The target is a DUF2524 family protein from Bacillaceae.

Target sequence: MMAIYKQMDAMLSKVEETIAMARSEWEEGQKLEYYDQEEYSLLQQRINEVEDELSHLLRSTTPQQRVELERAQARLRQMQNAMILGQ

Starting nanobody, numbered sequentially along the chain: QVQLVESGGGLVQAGGSLRLSCAASGLTISSYAMGWFRQAPGKEREFVAAIFRSGLINYADSVKGRFTISRDNSKNTQYLQMNSLKPEDTAVYYCAAGRRSGLSRGSDADYWGQGTQVTVSS

In silico complex, binder last:
Amino acid sequence: MMAIYKQMDAMLSKVEETIAMARSEWEEGQKLEYYDQEEYSLLQQRINEVEDELSHLLRSTTPQQRVELERAQARLRQMQNAMILGQ
Amino acid sequence: QVQLVESGGGLVQAGGSLRLSCAASGLTISSYAMGWFRQAPGKEREFVAAIFRSGLINYADSVKGRFTISRDNSKNTQYLQMNSLKPEDTAVYYCAAGRRSGLSRGSDADYWGQGTQVTVSS
Repeated sequence: MMAIYKQMDAMLSKVEETIAMARSEWEEGQKLEYYDQEEYSLLQQRINEVEDELSHLLRSTTPQQRVELERAQARLRQMQNAMILGQ
Repeated sequence: QVQLVESGGGLVQAGGSLRLSCAASGLTISSYAMGWFRQAPGKEREFVAAIFRSGLINYADSVKGRFTISRDNSKNTQYLQMNSLKPEDTAVYYCAAGRRSGLSRGSDADYWGQGTQVTVSS
């Protein structure tokens, strides 16, 4: 809890990196009309893990602090949904 | 036509480091899942690490925190940085490339290198 802004910055970076990888594979799979099934599953698992971490951090934030985290959470959920539908 | 060539193996003391390279020709590494496997004498070949086309990375539990996989797409080469080496890491290390396969689960690579020996002395 001591370095909450440091934790928030690290979490937001992790969210952005995770979405970038998932979007890249989703887009490439749509273009090539195939997915690496192991990679797709690992990306879905990674999204779930990051979502869980983000949810835990949200409980430690004030309403002012959580706006960016809630936006990140919405983006993760949107990517998660896109991957489920693209299966 | 496809060729994967490993280099950087050798003899090192326990606790030391080595960096393996795998130069690819006949394929573009950014379009493949690229990985490292190892095989000790009398044992089955085992997964070490993979970097997927999205940039996602997966490690075997036994090397997590000690090994780092990376790639340089401009050189069509992947790397395995091995730190805090243990005698148990002694093996022949193989570069692998796969597409549409479960690279990290079953050694179902489409292409394999010839291997490079890593020996870690106590």

All structures and effects on binding described here come from computational prediction rather than laboratory measurement.

## Trial 1: S54→F/L56→W

This variant may well bind far less tightly than the starting design, our first incumbent. In the binder's CDR2, S54 hydrogen-bonds to the target's E39 through both side chain and backbone, while L56 rests against the target's M21, L42 and L43. With the aromatic replacements, no reliable complex emerges. They remove a hydroxyl and probably crowd a snug site.

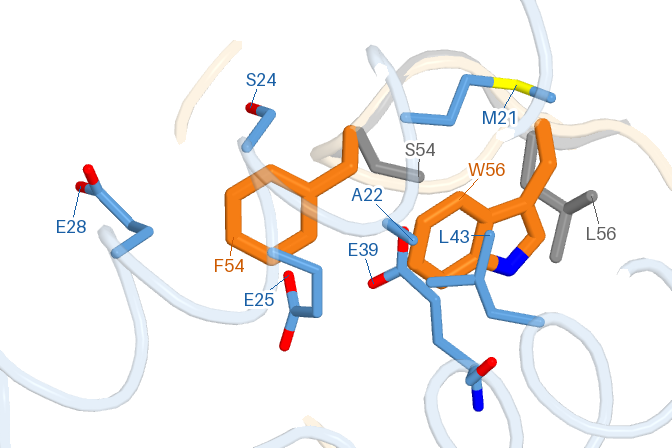
S54→F/L56→W overlaid on the incumbent's pose near target M21, E39 and L43, with old side chains gray, new ones orange and target residues blue. In every panel, a dashed line is a polar contact in that particular model; the text follows the consensus of the predictions, so the two can differ.

## Trial 2: F52→Y/I57→T/S104→G

Together these replacements seem not to matter for predicted binding, and the incumbent stays. F52 lies against the target's D36, E38, E39 and L42; tyrosine gives up D36 but hydrogen-bonds to E38. Position 57 gains a backbone hydrogen bond to the target's R46. In CDR3, G104 keeps serine's backbone bond to E38 but loses the side-chain one. Gains and losses may cancel.

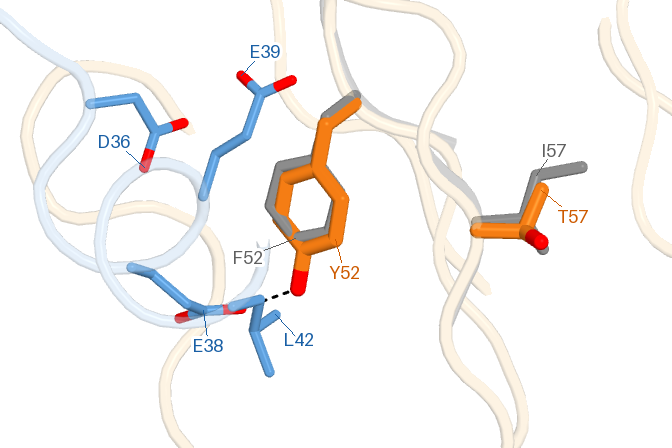
F52→Y and I57→T, with target D36, E38, E39 and L42.

## Trial 3: R53→V/S54→E

Predicted binding, given this pair, drops sharply. The binder's R53 forms a salt bridge with the target's E25, touches E28 and hydrogen-bonds to Y34. The variant has no dependable placement. Valine cannot supply the charge, and glutamate at 54 would face the target's E39, so either could spoil the fit to this acidic surface.

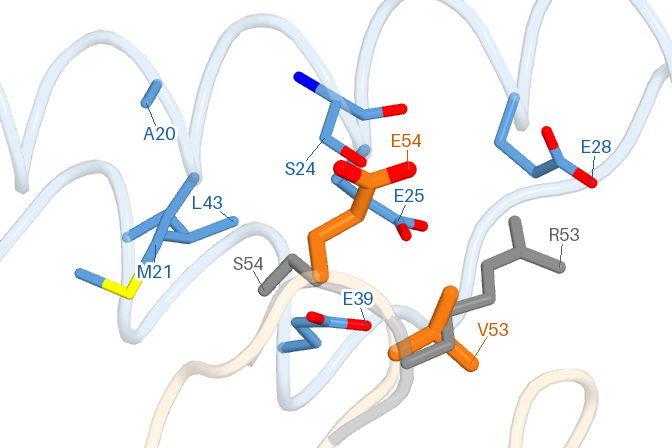
R53→V/S54→E overlaid on the incumbent's pose near target E25, E28 and E39.

## Trial 4: F52→S/R99→S/G102→S

Per the model, this combination probably lowers affinity greatly, and the binding geometry becomes uncertain. Serine cannot cover the four target residues beneath F52. In CDR3, R99 had leaned on the target's Y34, while G102 only grazed E38. Losing the ring is a plausible cause, though three simultaneous replacements cannot establish it.

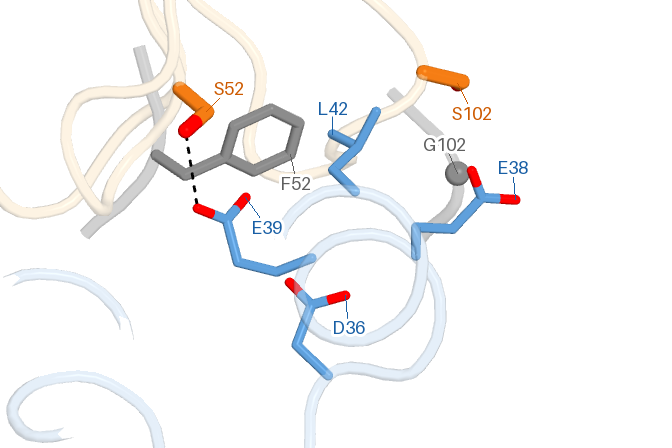
F52→S and G102→S beside target D36, E38, E39 and L42.

## Trial 5: S54→Q/N58→Q

The binder with these two glutamines is a weaker predicted hit than the incumbent. Q58 touches the target's L42, as asparagine did. Q54 keeps the backbone bond to the target's E39, but its longer side chain hydrogen-bonds to E25 instead.

Next door, the binder's R53 gains salt bridges to D36 and E39 while losing E28 and its bond to the Y34 backbone. The new contacts apparently do not repay the loss of the original arrangement.

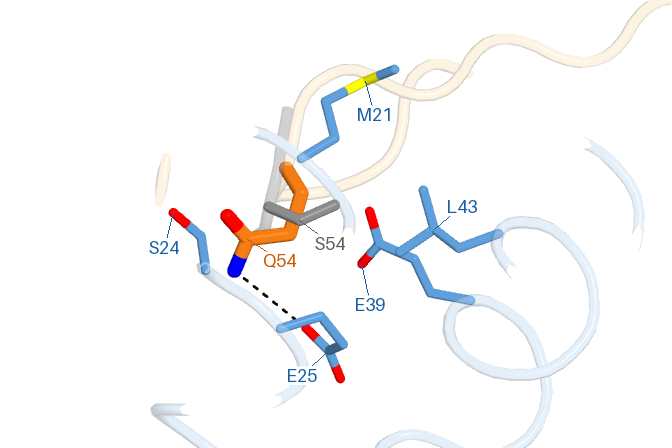
S54→Q among target M21, S24, E25 and E39.

## Trial 6: S54→L/L56→I/S101→Y

If the binder takes these replacements, its complex is expected to form far less readily. No convincing arrangement is found. Leucine at 54 cannot offer a side-chain hydrogen bond to the target's E39, and isoleucine's earlier branch may fit M21, L42 and L43 poorly. Tyrosine also adds bulk where S101 merely brushed the target's D36 and E38.

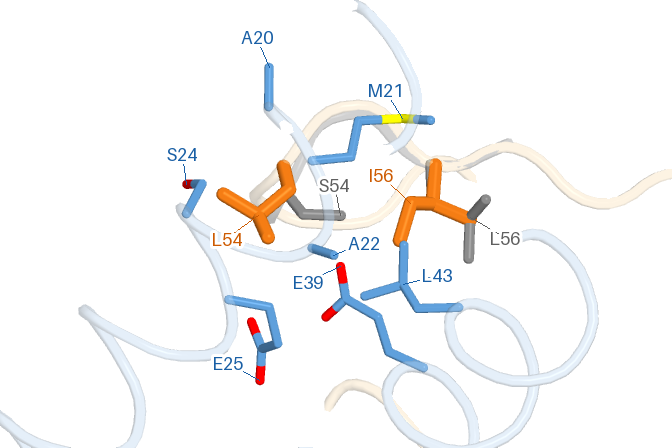
S54→L and L56→I overlaid on the incumbent's pose near target M21, E39 and L43.

## Trial 7: R53→S

Taken alone, R53→S may well bind far less tightly than the incumbent. This single replacement is enough to leave the complex unresolved. Serine is short and uncharged, so it cannot reproduce arginine's salt bridge to the target's E25 and is unlikely to reach Y34. We can infer that position 53 needs reach, positive charge or both.

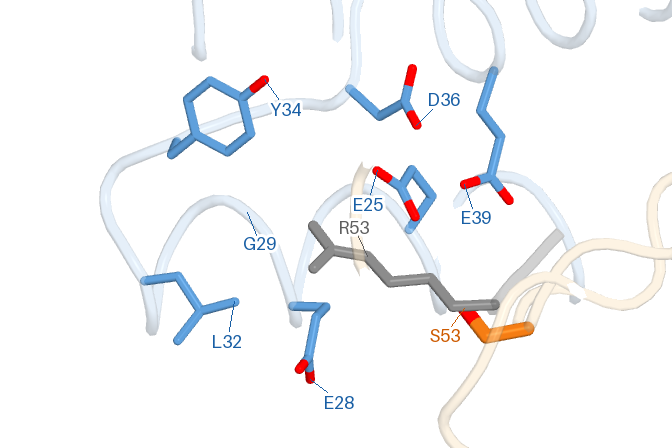
R53→S with target E25, E28, Y34 and D36.

## Trial 8: A33→D/F52→Y/S54→K

This set seems to hurt predicted binding badly, leaving no trustworthy pose. Y52 was tolerated in trial 2, so suspicion falls on its companions. In CDR1, A33 sits at the edge of the target's D36, where aspartate would bring like charges together. Lysine at 54 suits the acidic surroundings in charge, but may be too long for serine's place beside the target's E39.

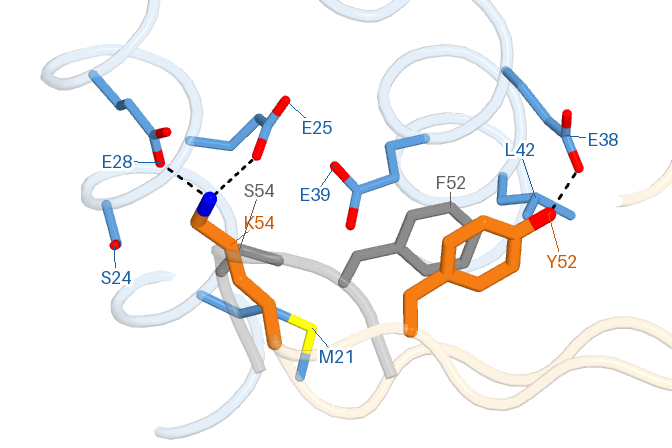
S54→K and F52→Y near target M21, E25, E38 and E39.

## Trial 9: R53→L/L56→Q/G102→D

Modelled binding falls steeply with these replacements, and the binder finds no settled position. Each is a plausible mismatch. L53 removes the charge paired with the target's E25, Q56 puts a polar amide on the target's hydrophobic M21, L42 and L43, and D102 brings an acid near its E38.

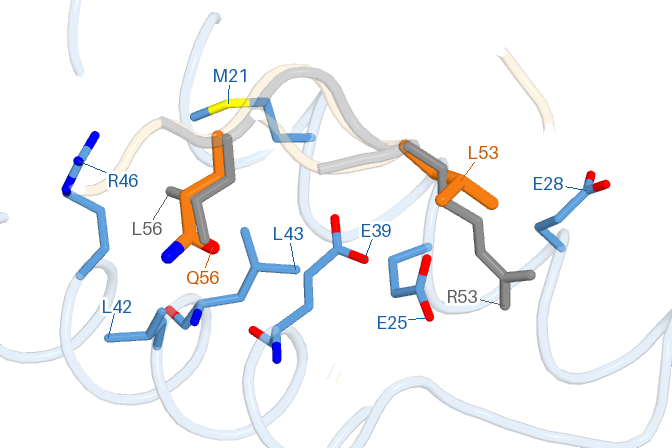
R53→L and L56→Q overlaid on the incumbent's pose near target M21, E25, L42 and L43.

## Trial 10: L56→S/N58→S

Per the model, these serines probably weaken affinity severely. Both original side chains touch the target's L42, and L56 also covers M21 and L43. The variant cannot be placed with confidence, perhaps because two small polar residues leave this greasy helical patch uncovered.

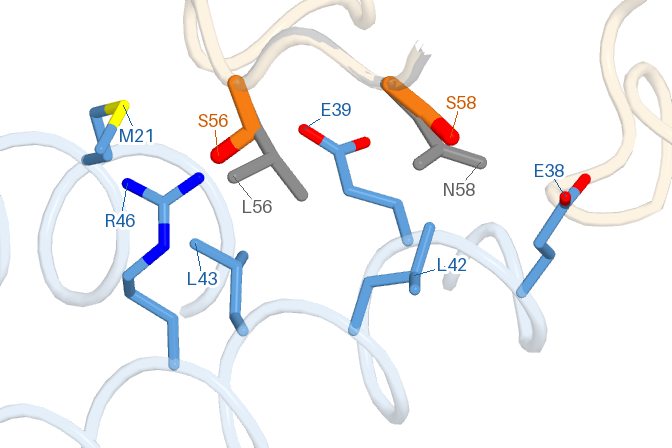
L56→S/N58→S overlaid on the incumbent's pose near target M21, L42 and L43.

## Trial 11: I57→W/G102→H/S104→Y

This binder is a much weaker predicted hit than the incumbent. I57 and G102 make only glancing contact with the target's R46 and E38, respectively, while S104 hydrogen-bonds twice to E38. With three rings added, no credible complex remains. The bulk may keep the CDR3 backbone from approaching E38.

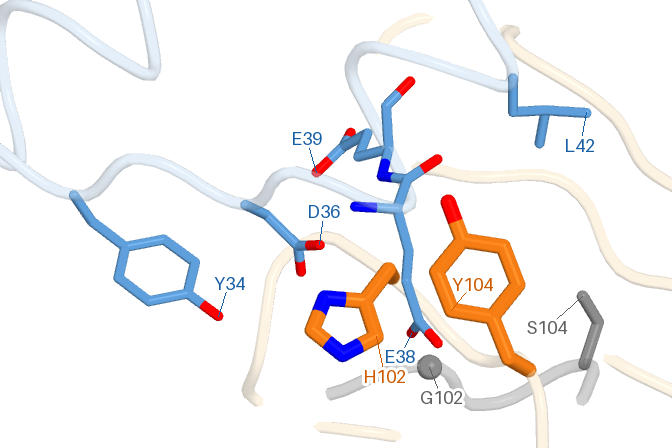
S104→Y and G102→H near target D36, E38 and E39.

## Trial 12: F52→Y/R53→K/N58→I

With these replacements, the complex is expected to form more readily, and the variant becomes the incumbent. Y52 adds a hydrogen bond to the target's E38 while staying against E39 and L42. K53 trades arginine's contacts with the target's E25 and Y34 for a salt bridge to E28. I58 meets the target's L42 with a hydrophobic side chain in place of an amide, and the binder's I57 gains a backbone bond to R46.

No replacement can take the credit alone. Still, lysine's acceptance suggests that a long, positive side chain matters more at 53 than arginine's particular bonds.

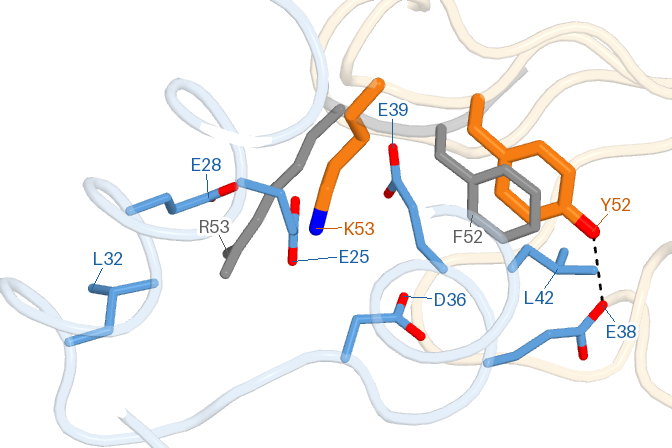
R53→K and F52→Y with target E25, E28, E38 and L42.

## Trial 13: S101→P

On its own, S101→P may well bind far less tightly than the new incumbent. S101 scarcely touches the target's E38, so lost contacts do not explain why a reliable pose disappears. Proline restricts the backbone and lacks an amide hydrogen, and it may distort the stretch of CDR3 that binds E38.

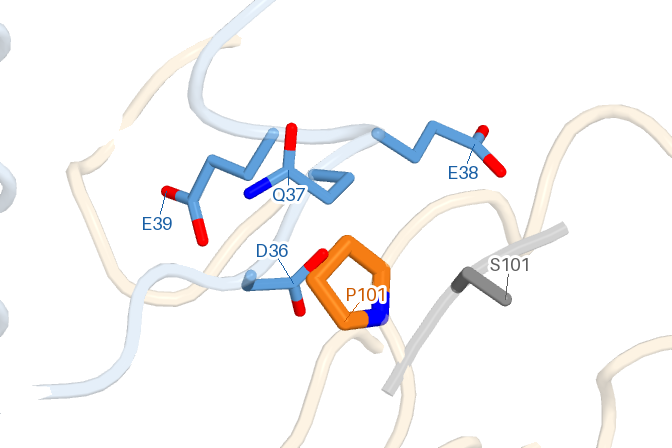
S101→P overlaid on the incumbent's pose near target D36, Q37 and E38.

## Trial 14: I57→L

This replacement seems to help predicted binding, and it is carried into the incumbent. Both isoleucine and leucine hydrogen-bond to the target's R46 through the backbone, so the contacts do not explain the gain. Moving the side chain's branch may let CDR2 settle more comfortably.

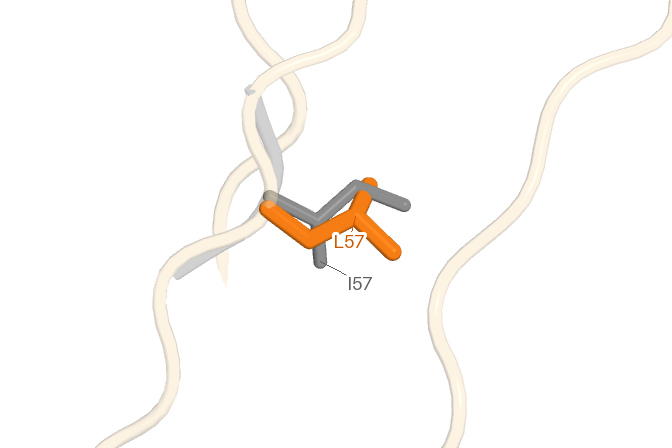
I57→L, with no target residue close enough to be drawn.

## Trial 15: Y52→Q/G102→A

Computed binding, given this pair, drops sharply, and the docking becomes uncertain. Glutamine can donate a hydrogen bond, but lacks the broad ring that Y52 lays across the target's E38, E39 and L42. G102 by now has a backbone bond to E38, which even an added methyl group might disturb.

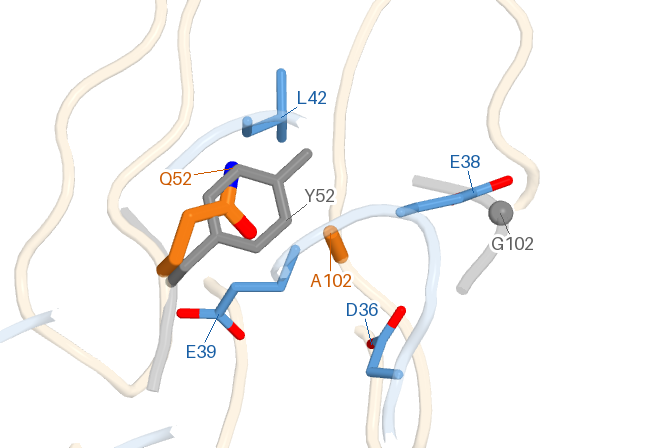
Y52→Q/G102→A beside target E38, E39 and L42.

## Trial 16: R99→N/S104→G

Per the model, this pair probably boosts affinity, and both replacements join the incumbent. At this stage R99 has no steady target contact, and neither does asparagine. G104 loses serine's side-chain bond to the target's E38 and keeps the backbone one. The contacts offer no reason for the gain, but they suggest that this hydroxyl is dispensable, in keeping with trial 2.

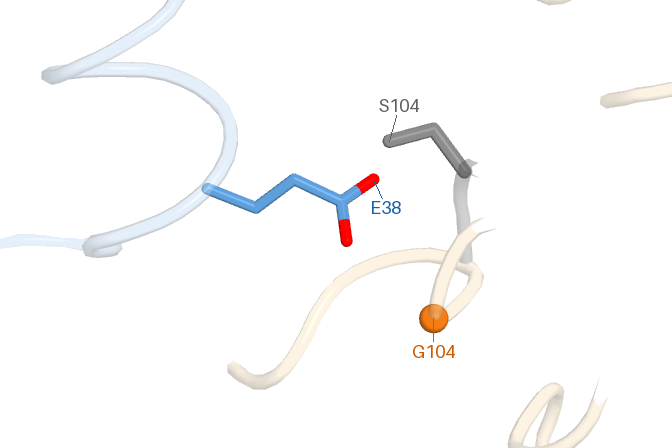
S104→G beside target E38, with the previous binder overlaid on the new pose.

## Trial 17: Y52→N

The binder with Y52→N is a far weaker predicted hit than the incumbent, which is retained. Tyrosine hydrogen-bonds to the target's E38 and covers E39 and L42, whereas asparagine yields no well-defined complex. This isolated replacement supports what serine and glutamine hinted at: position 52 probably needs an aromatic ring.

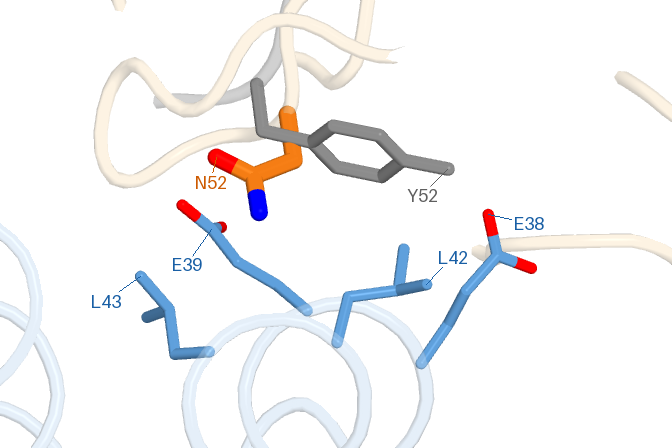
Y52→N overlaid on the incumbent's pose near target E38, E39 and L42.

## What the target wants

The best design is the incumbent from trial 16, carrying F52→Y/R53→K/I57→L/N58→I/R99→N/S104→G. Its interface is confidently modelled, and it is predicted to bind far better than the starting nanobody.

Final sequence: QVQLVESGGGLVQAGGSLRLSCAASGLTISSYAMGWFRQAPGKEREFVAAIYKSGLLIYADSVKGRFTISRDNSKNTQYLQMNSLKPEDTAVYYCAAGNRSGLGRGSDADYWGQGTQVTVSS

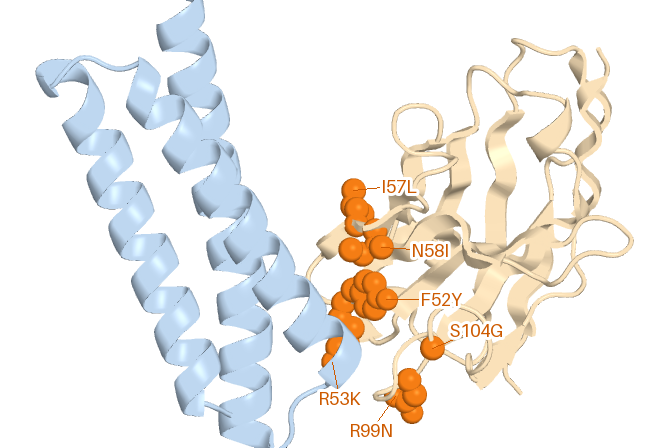
The final complex, with the target pale blue, the binder pale orange and side chains that differ from the start as orange spheres.

The predictions favor an interface carried mainly by CDR2. On the target's acidic side, they favor an aromatic residue at binder position 52, with tyrosine able to bond to E38, and a long positive residue at 53, where lysine ends up bridging E25, E28 and D36. Serine at 54 touches M21 and bonds twice to E39; every variant with something larger there fares worse, though none changes 54 alone.

On the hydrophobic side, the favored binder has L56 against the target's M21, L42, L43 and R46, I58 against L42, and leucine at 57 with its backbone bonded to R46. In CDR3, R100 rests on the target's Y34, while the backbones of L103 and G104 hold E38.

The predictions argue against losing the ring at 52 or the charge at 53, and against proline at 101. Less directly, they discourage new acids facing the target's acids, polar residues at 56, and extra bulk at 54, 56, 102 or 104.